Side-chain requirements of an antibody Fv against a Lactobacillaceae helix-turn-helix protein

The starting design is an antibody Fv that sits on a largely helical surface of a helix-turn-helix domain-containing protein from Lactobacillaceae. All structures here are modelled, and every effect on binding is a prediction drawn from them, not a measurement.

Target: MSDDTVKMQKAIGERIKYMRQRVKLSQEGLADKIGVNRAVMSRIENGTRPVRDIELSSLADVFEVTTDYLLGRKTDLGSVPVAAHIDGNLDDLTDEERQEINDYIEFKKAQYKKRHEKD

Starting design: VH: QVQLVQSGAEVKKPGASVKVSCKASGYTFTDYVINWVRQATGQGLEWMGWMTPGDGDTGYAQKFQGRVTMTRNTSISTAYMELSSLRSEDTAVYYCAREVLPDEDLYDFYMDVWGQGTTVTVSS VL: QSVLTQPPSVSAAPGQKVTISCSGSSSNIGSRKVYWYQQLPGTAPKLLIYSNNKRPSGIPDRFSGSKSGTSATLGITGLQTGDEADYYCGTDEDSPIGAAVFGGGTKLTVL

Binder residues are marked HC (heavy chain) or LC (light chain), unmarked residues belong to the target, and numbering is sequential along each chain. CDR-H3 reaches from Lys17 and Arg20 across to Arg38 through Asn46. CDR-H2 meets Val40, Arg49 and Arg52, while CDR-L3 lies against the target's N-terminus. Each variant is built on and compared with the working design, the best so far.

HC p.Glu104Asp shortens a CDR-H3 residue that forms a salt bridge with Arg20, rests against Ser26 and Gln27, and hydrogen-bonds to the Gln27 backbone. Predicted affinity is far lower, and the variant is discarded. No reliable pose emerges. Since the charge is conserved, lost reach is the likely cause.

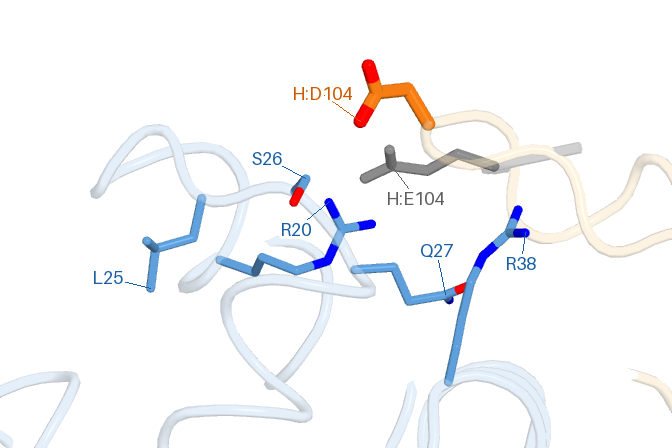
HC p.Glu104Asp, old side chain gray and new orange, with target Arg20, Ser26 and Gln27 in blue. These views use one predicted model apiece and draw its polar contacts as dashes; some don't hold up in repeat predictions, and the text doesn't count them.

HC p.Gly54Phe adds a ring at a CDR-H2 position with no persistent target contact. Predicted affinity increases, and this becomes the working design. The phenylalanine lies against Val36, Asn37 and Val40, probably burying nonpolar surface that glycine leaves exposed. The LC Ile97 backbone also gains a hydrogen bond to Arg43.

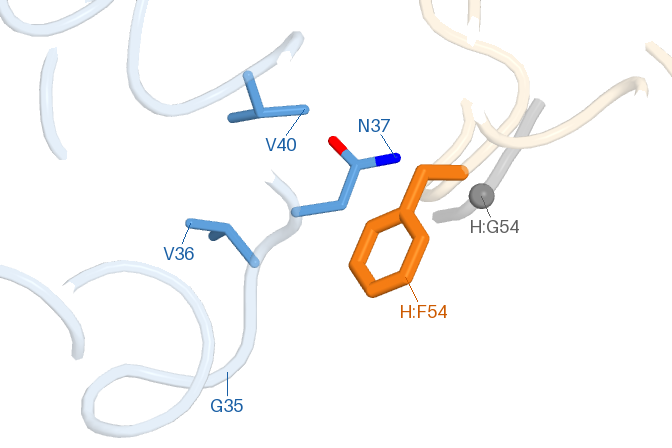
HC p.Gly54Phe with Val36, Asn37 and Val40.

The next variant combines HC p.Phe109Tyr, LC p.Arg32Gly and LC p.Pro96Leu. HC Phe109 covers Ser42, Arg43 and Asn46, and LC Arg32 hydrogen-bonds to Asn46 but sits near the positive Lys10. LC Pro96 contacts Met1 and Val6, its backbone bonding to Gln9. The variant scores above the working design and replaces it. The tyrosine adds hydrogen bonds to the Ser42 side chain and backbone, the glycine makes no lasting contact, and the leucine meets Met1, Thr5, Val6 and Gln9. New bonding and reduced repulsion may both help, but their effects cannot be separated.

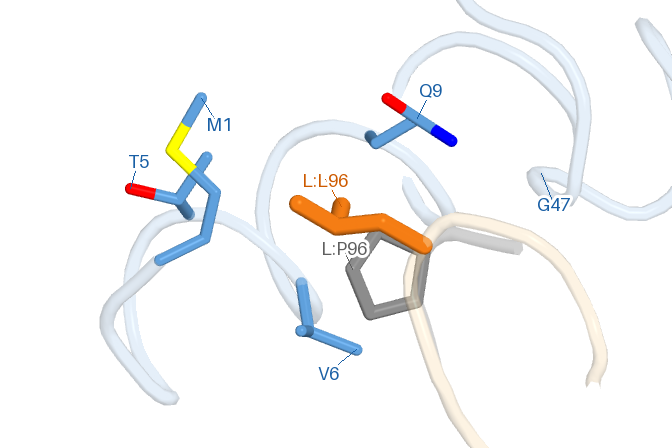
LC p.Pro96Leu with Met1, Thr5, Val6 and Gln9.

HC p.Phe54Asp, HC p.Pro102Ser and LC p.Leu96Pro together replace the ring on Val36 and Asn37, a proline whose backbone bonds to Arg38, and the leucine at the target's N-terminus. They are predicted to impair binding severely and are dropped. The complex cannot be modelled with confidence. Charge on a nonpolar patch or a more flexible CDR-H3 could be responsible.

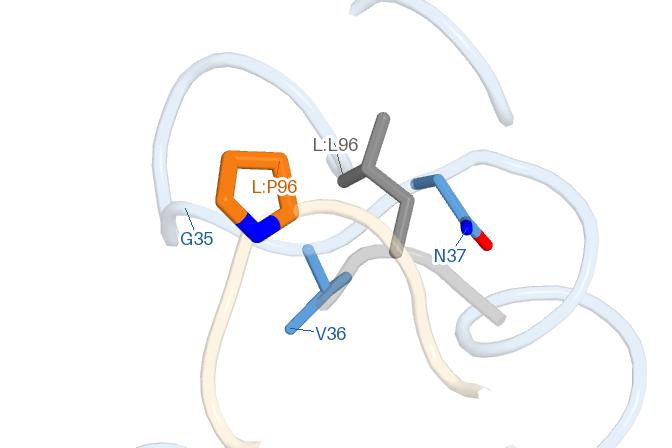
LC p.Leu96Pro with Gly35, Val36 and Asn37, the old binder overlaid on the new pose.

LC p.Ile97Val trims a CDR-L3 residue whose backbone bonds to Arg43. The variant is superior by the score and is carried forward. The same bond persists, so the contacts do not explain the gain.

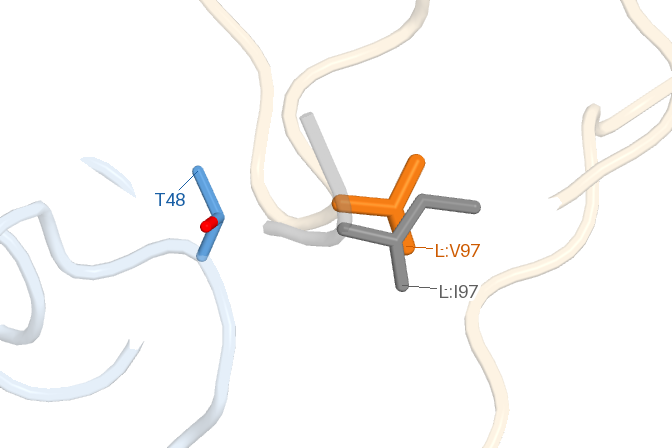
LC p.Ile97Val with Thr48.

HC p.Trp50Ser removes a CDR-H2 indole that lies against Arg43 and Arg49. Predicted affinity decreases sharply, so tryptophan stays. The variant has no dependable pose, plausibly because serine cannot supply the broad aromatic face that suits arginine.

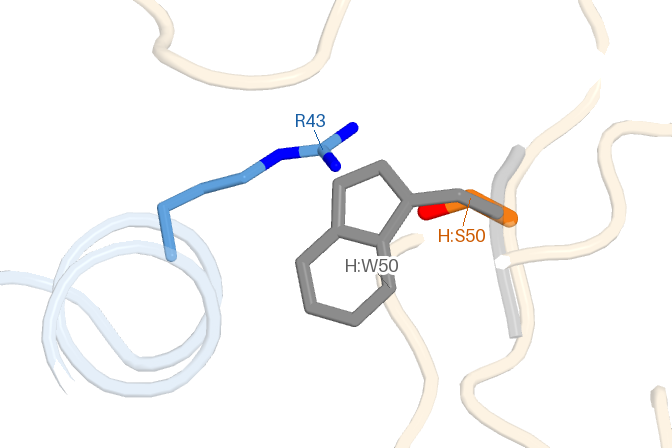
HC p.Trp50Ser with Arg43, the old binder overlaid on the new pose.

HC p.Phe54Asp, HC p.Pro102Ser and LC p.Leu96Pro recur at much the same contacts, joined by HC p.Tyr109Phe, which removes the hydroxyl at Ser42. This variant scores far below the working design and is set aside. Its placement is again uncertain. Because the other three mutations already fare badly together, it says little about the hydroxyl.

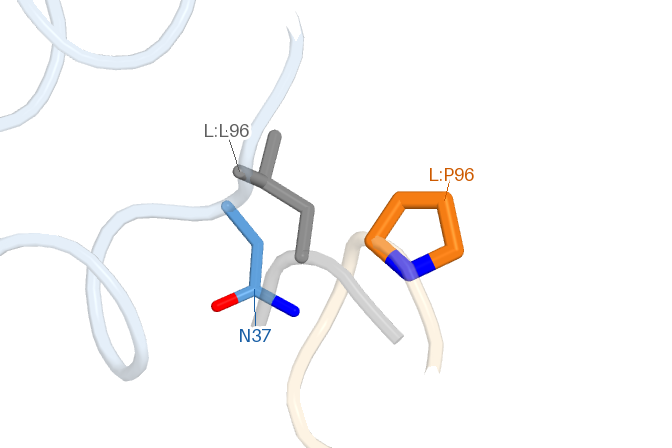
LC p.Leu96Pro with Asn37, the old binder overlaid on the new pose.

Another variant joins HC p.Thr52Ile, HC p.Glu99Asp, LC p.Asp92Tyr and LC p.Leu96Pro. HC Thr52 touches Val40, HC Glu99 pairs with Arg43, LC Asp92 has no stable partner, and LC Leu96 contacts Thr5, Val6 and Gln9. Predicted affinity is higher, and all four are retained. Isoleucine perhaps suits the nonpolar Val40 better, aspartate keeps the salt bridge, tyrosine finds no partner, and proline restores its earlier contacts. Elsewhere, HC Val33 meets Arg43, HC Phe54 regains Val40, and HC Asp55 approaches the like-charged Glu55. Packing is lost between HC Trp50 and Arg43, HC Leu101 and Ala39, and HC Tyr109 and Ser42. No single mutation can be credited.

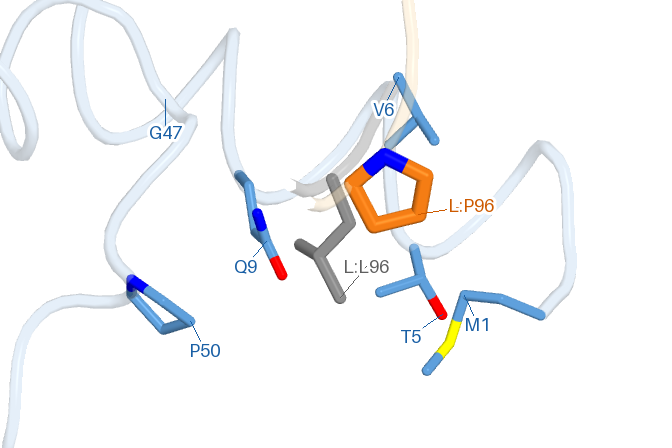
LC p.Leu96Pro with Met1, Val6 and Gln9.

HC p.Pro102Leu, HC p.Asp105Lys and LC p.Pro96Glu replace the prolines bonded to Arg38 and Gln9, along with an aspartate that pairs with Arg20, bonds to Gln21 and touches Lys17. The combination is far inferior by the score and is rejected. The pose shifts, with leucine only grazing Arg38 and lysine only grazing Lys17. Glutamate keeps Met1 and Val6 but loses the Gln9 bond, and HC Tyr107 and HC Tyr109 also shed contacts. Charge reversal beside Arg20 probably contributes.

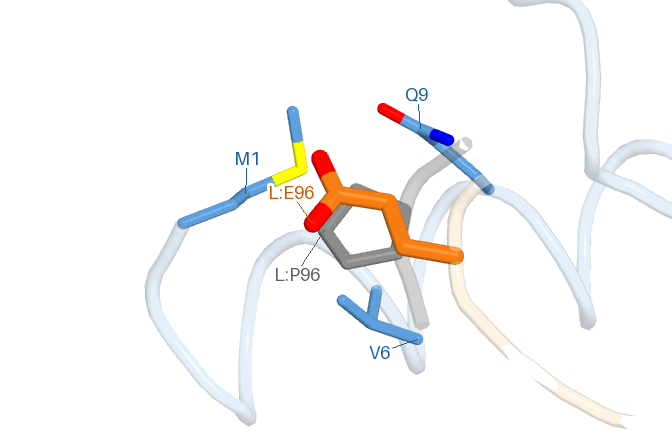
LC p.Pro96Glu with Met1, Val6 and Gln9.

HC p.Ile52Leu, HC p.Asp55Glu, HC p.Asp105Ile and LC p.Ser95Ala alter, respectively, the Val40 contact, a salt bridge to Arg49, the network around Arg20, and a serine brushing Val6 and Thr48. Predicted affinity is much lower, and none is kept. No credible pose results. Losing the acid facing Arg20 is a possible cause, though it is not isolated.

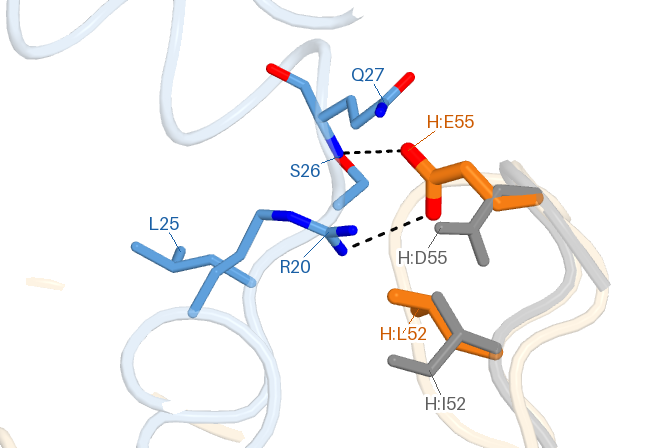
HC p.Asp55Glu and HC p.Ile52Leu with Arg20, Ser26 and Gln27, the old binder overlaid on the new pose.

HC p.Val33Asp, HC p.Trp50Asp and HC p.Leu101Asp replace residues lying against Arg43, Arg49 and Arg38, respectively. With them comes HC p.Tyr107Lys, at a ring that contacts Lys17, Ser42 and Asn46 and hydrogen-bonds to Glu45. The set is predicted to impair binding greatly and is discarded. The binding mode is unresolved, suggesting that complementary charge cannot substitute for this much packing.

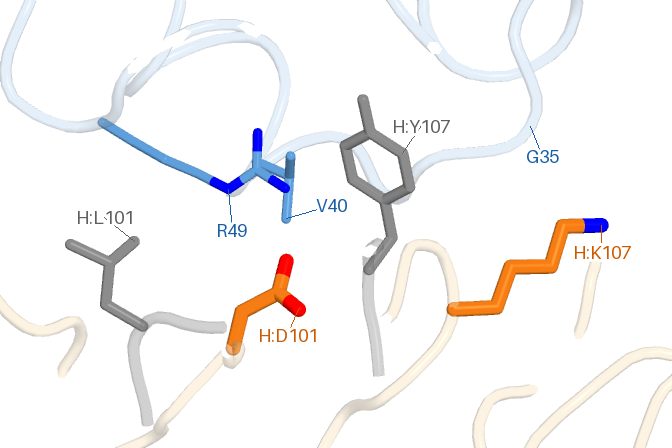
HC p.Tyr107Lys and HC p.Leu101Asp with Gly35, Val40 and Arg49, the old binder overlaid on the new pose.

HC p.Val33Tyr, HC p.Leu101Ser and HC p.Tyr109Glu change the valine on Arg43, the leucine on Arg38 and the tyrosine bonded to Ser42. Predicted affinity decreases steeply, and the working design stands. New contacts cannot be assigned reliably, but crowding near Arg43 and lost CDR-H3 packing are plausible causes.

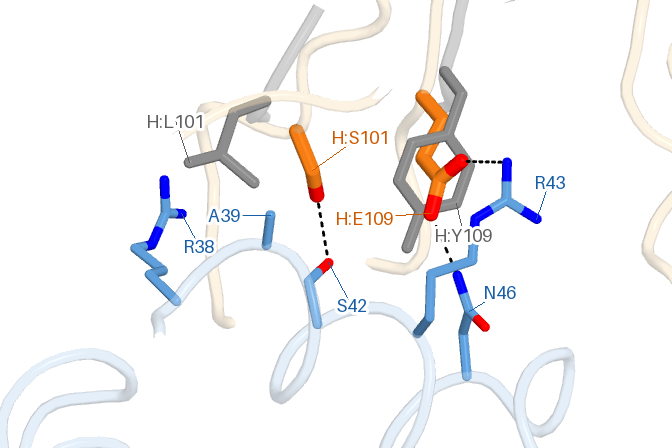
HC p.Tyr109Glu and HC p.Leu101Ser with Arg38, Ser42, Arg43 and Asn46.

HC p.Phe54Leu exchanges the ring spanning Val36, Asn37 and Val40 for a branched side chain. It scores far below the working design and is not adopted. Leucine keeps Val36 and Asn37 but misses Val40, while HC Leu101 regains Ala39. Hydrophobicity alone thus seems insufficient, and the ring's size or flatness probably matters.

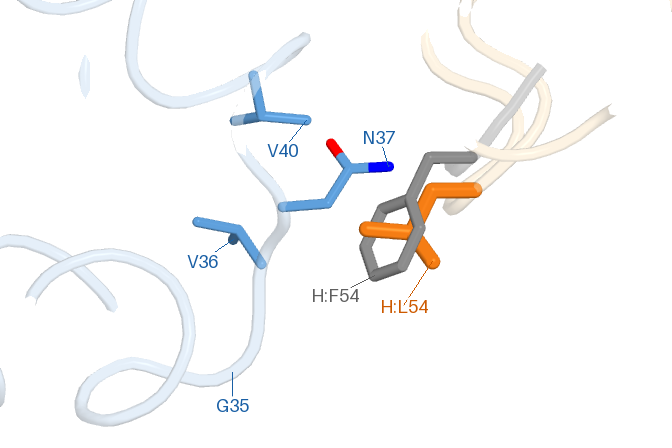
HC p.Phe54Leu with Val36, Asn37 and Val40.

LC p.Ser95Tyr enlarges the serine in marginal contact with Val6 and Thr48. Predicted affinity is essentially unchanged, so serine remains. The tyrosine settles against Asp3 and Val6, but LC Pro96 loses its bond to Gln9, and the effects may cancel.

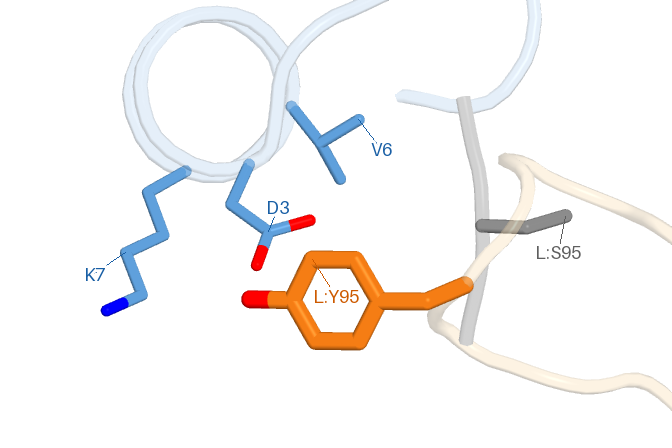
LC p.Ser95Tyr with Asp3, Val6 and Lys7.

The best design overall carries HC p.Thr52Ile, HC p.Gly54Phe, HC p.Glu99Asp, HC p.Phe109Tyr, LC p.Arg32Gly, LC p.Asp92Tyr and LC p.Ile97Val. Its predicted affinity is far higher than that of the starting design, and its interface is modelled with confidence.

Final design: VH: QVQLVQSGAEVKKPGASVKVSCKASGYTFTDYVINWVRQATGQGLEWMGWMIPFDGDTGYAQKFQGRVTMTRNTSISTAYMELSSLRSEDTAVYYCARDVLPDEDLYDYYMDVWGQGTTVTVSS VL: QSVLTQPPSVSAAPGQKVTISCSGSSSNIGSGKVYWYQQLPGTAPKLLIYSNNKRPSGIPDRFSGSKSGTSATLGITGLQTGDEADYYCGTYEDSPVGAAVFGGGTKLTVL

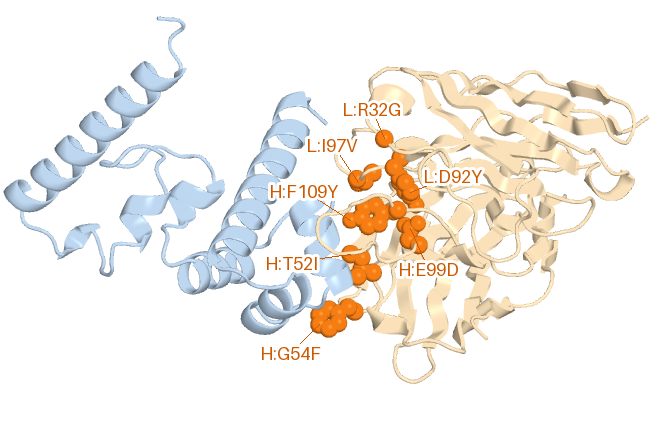
The final complex, target pale blue and binder pale orange, with side chains that differ from the start as orange spheres.

The predictions favor a binder that meets this arginine-rich surface with both acids and close packing. Single mutations give the clearest support, pointing to a long acid at HC 104 for Arg20, tryptophan at HC 50 beside Arg49, phenylalanine at HC 54 over Val36 and Val40, and valine at LC 97. Modelled contacts and combined mutations suggest keeping aspartates at HC 55, 57, 99 and 105, tyrosines at HC 107 and 109, aliphatic residues at HC 33, 52 and 101, and proline at HC 102. The light chain appears more tolerant, accepting serine or tyrosine at LC 95 and proline or leucine at LC 96. The changes to avoid are shortening HC Glu104, shrinking the CDR-H2 aromatics and, less certainly, removing the acid at HC 105 or trading packed side chains for charged ones.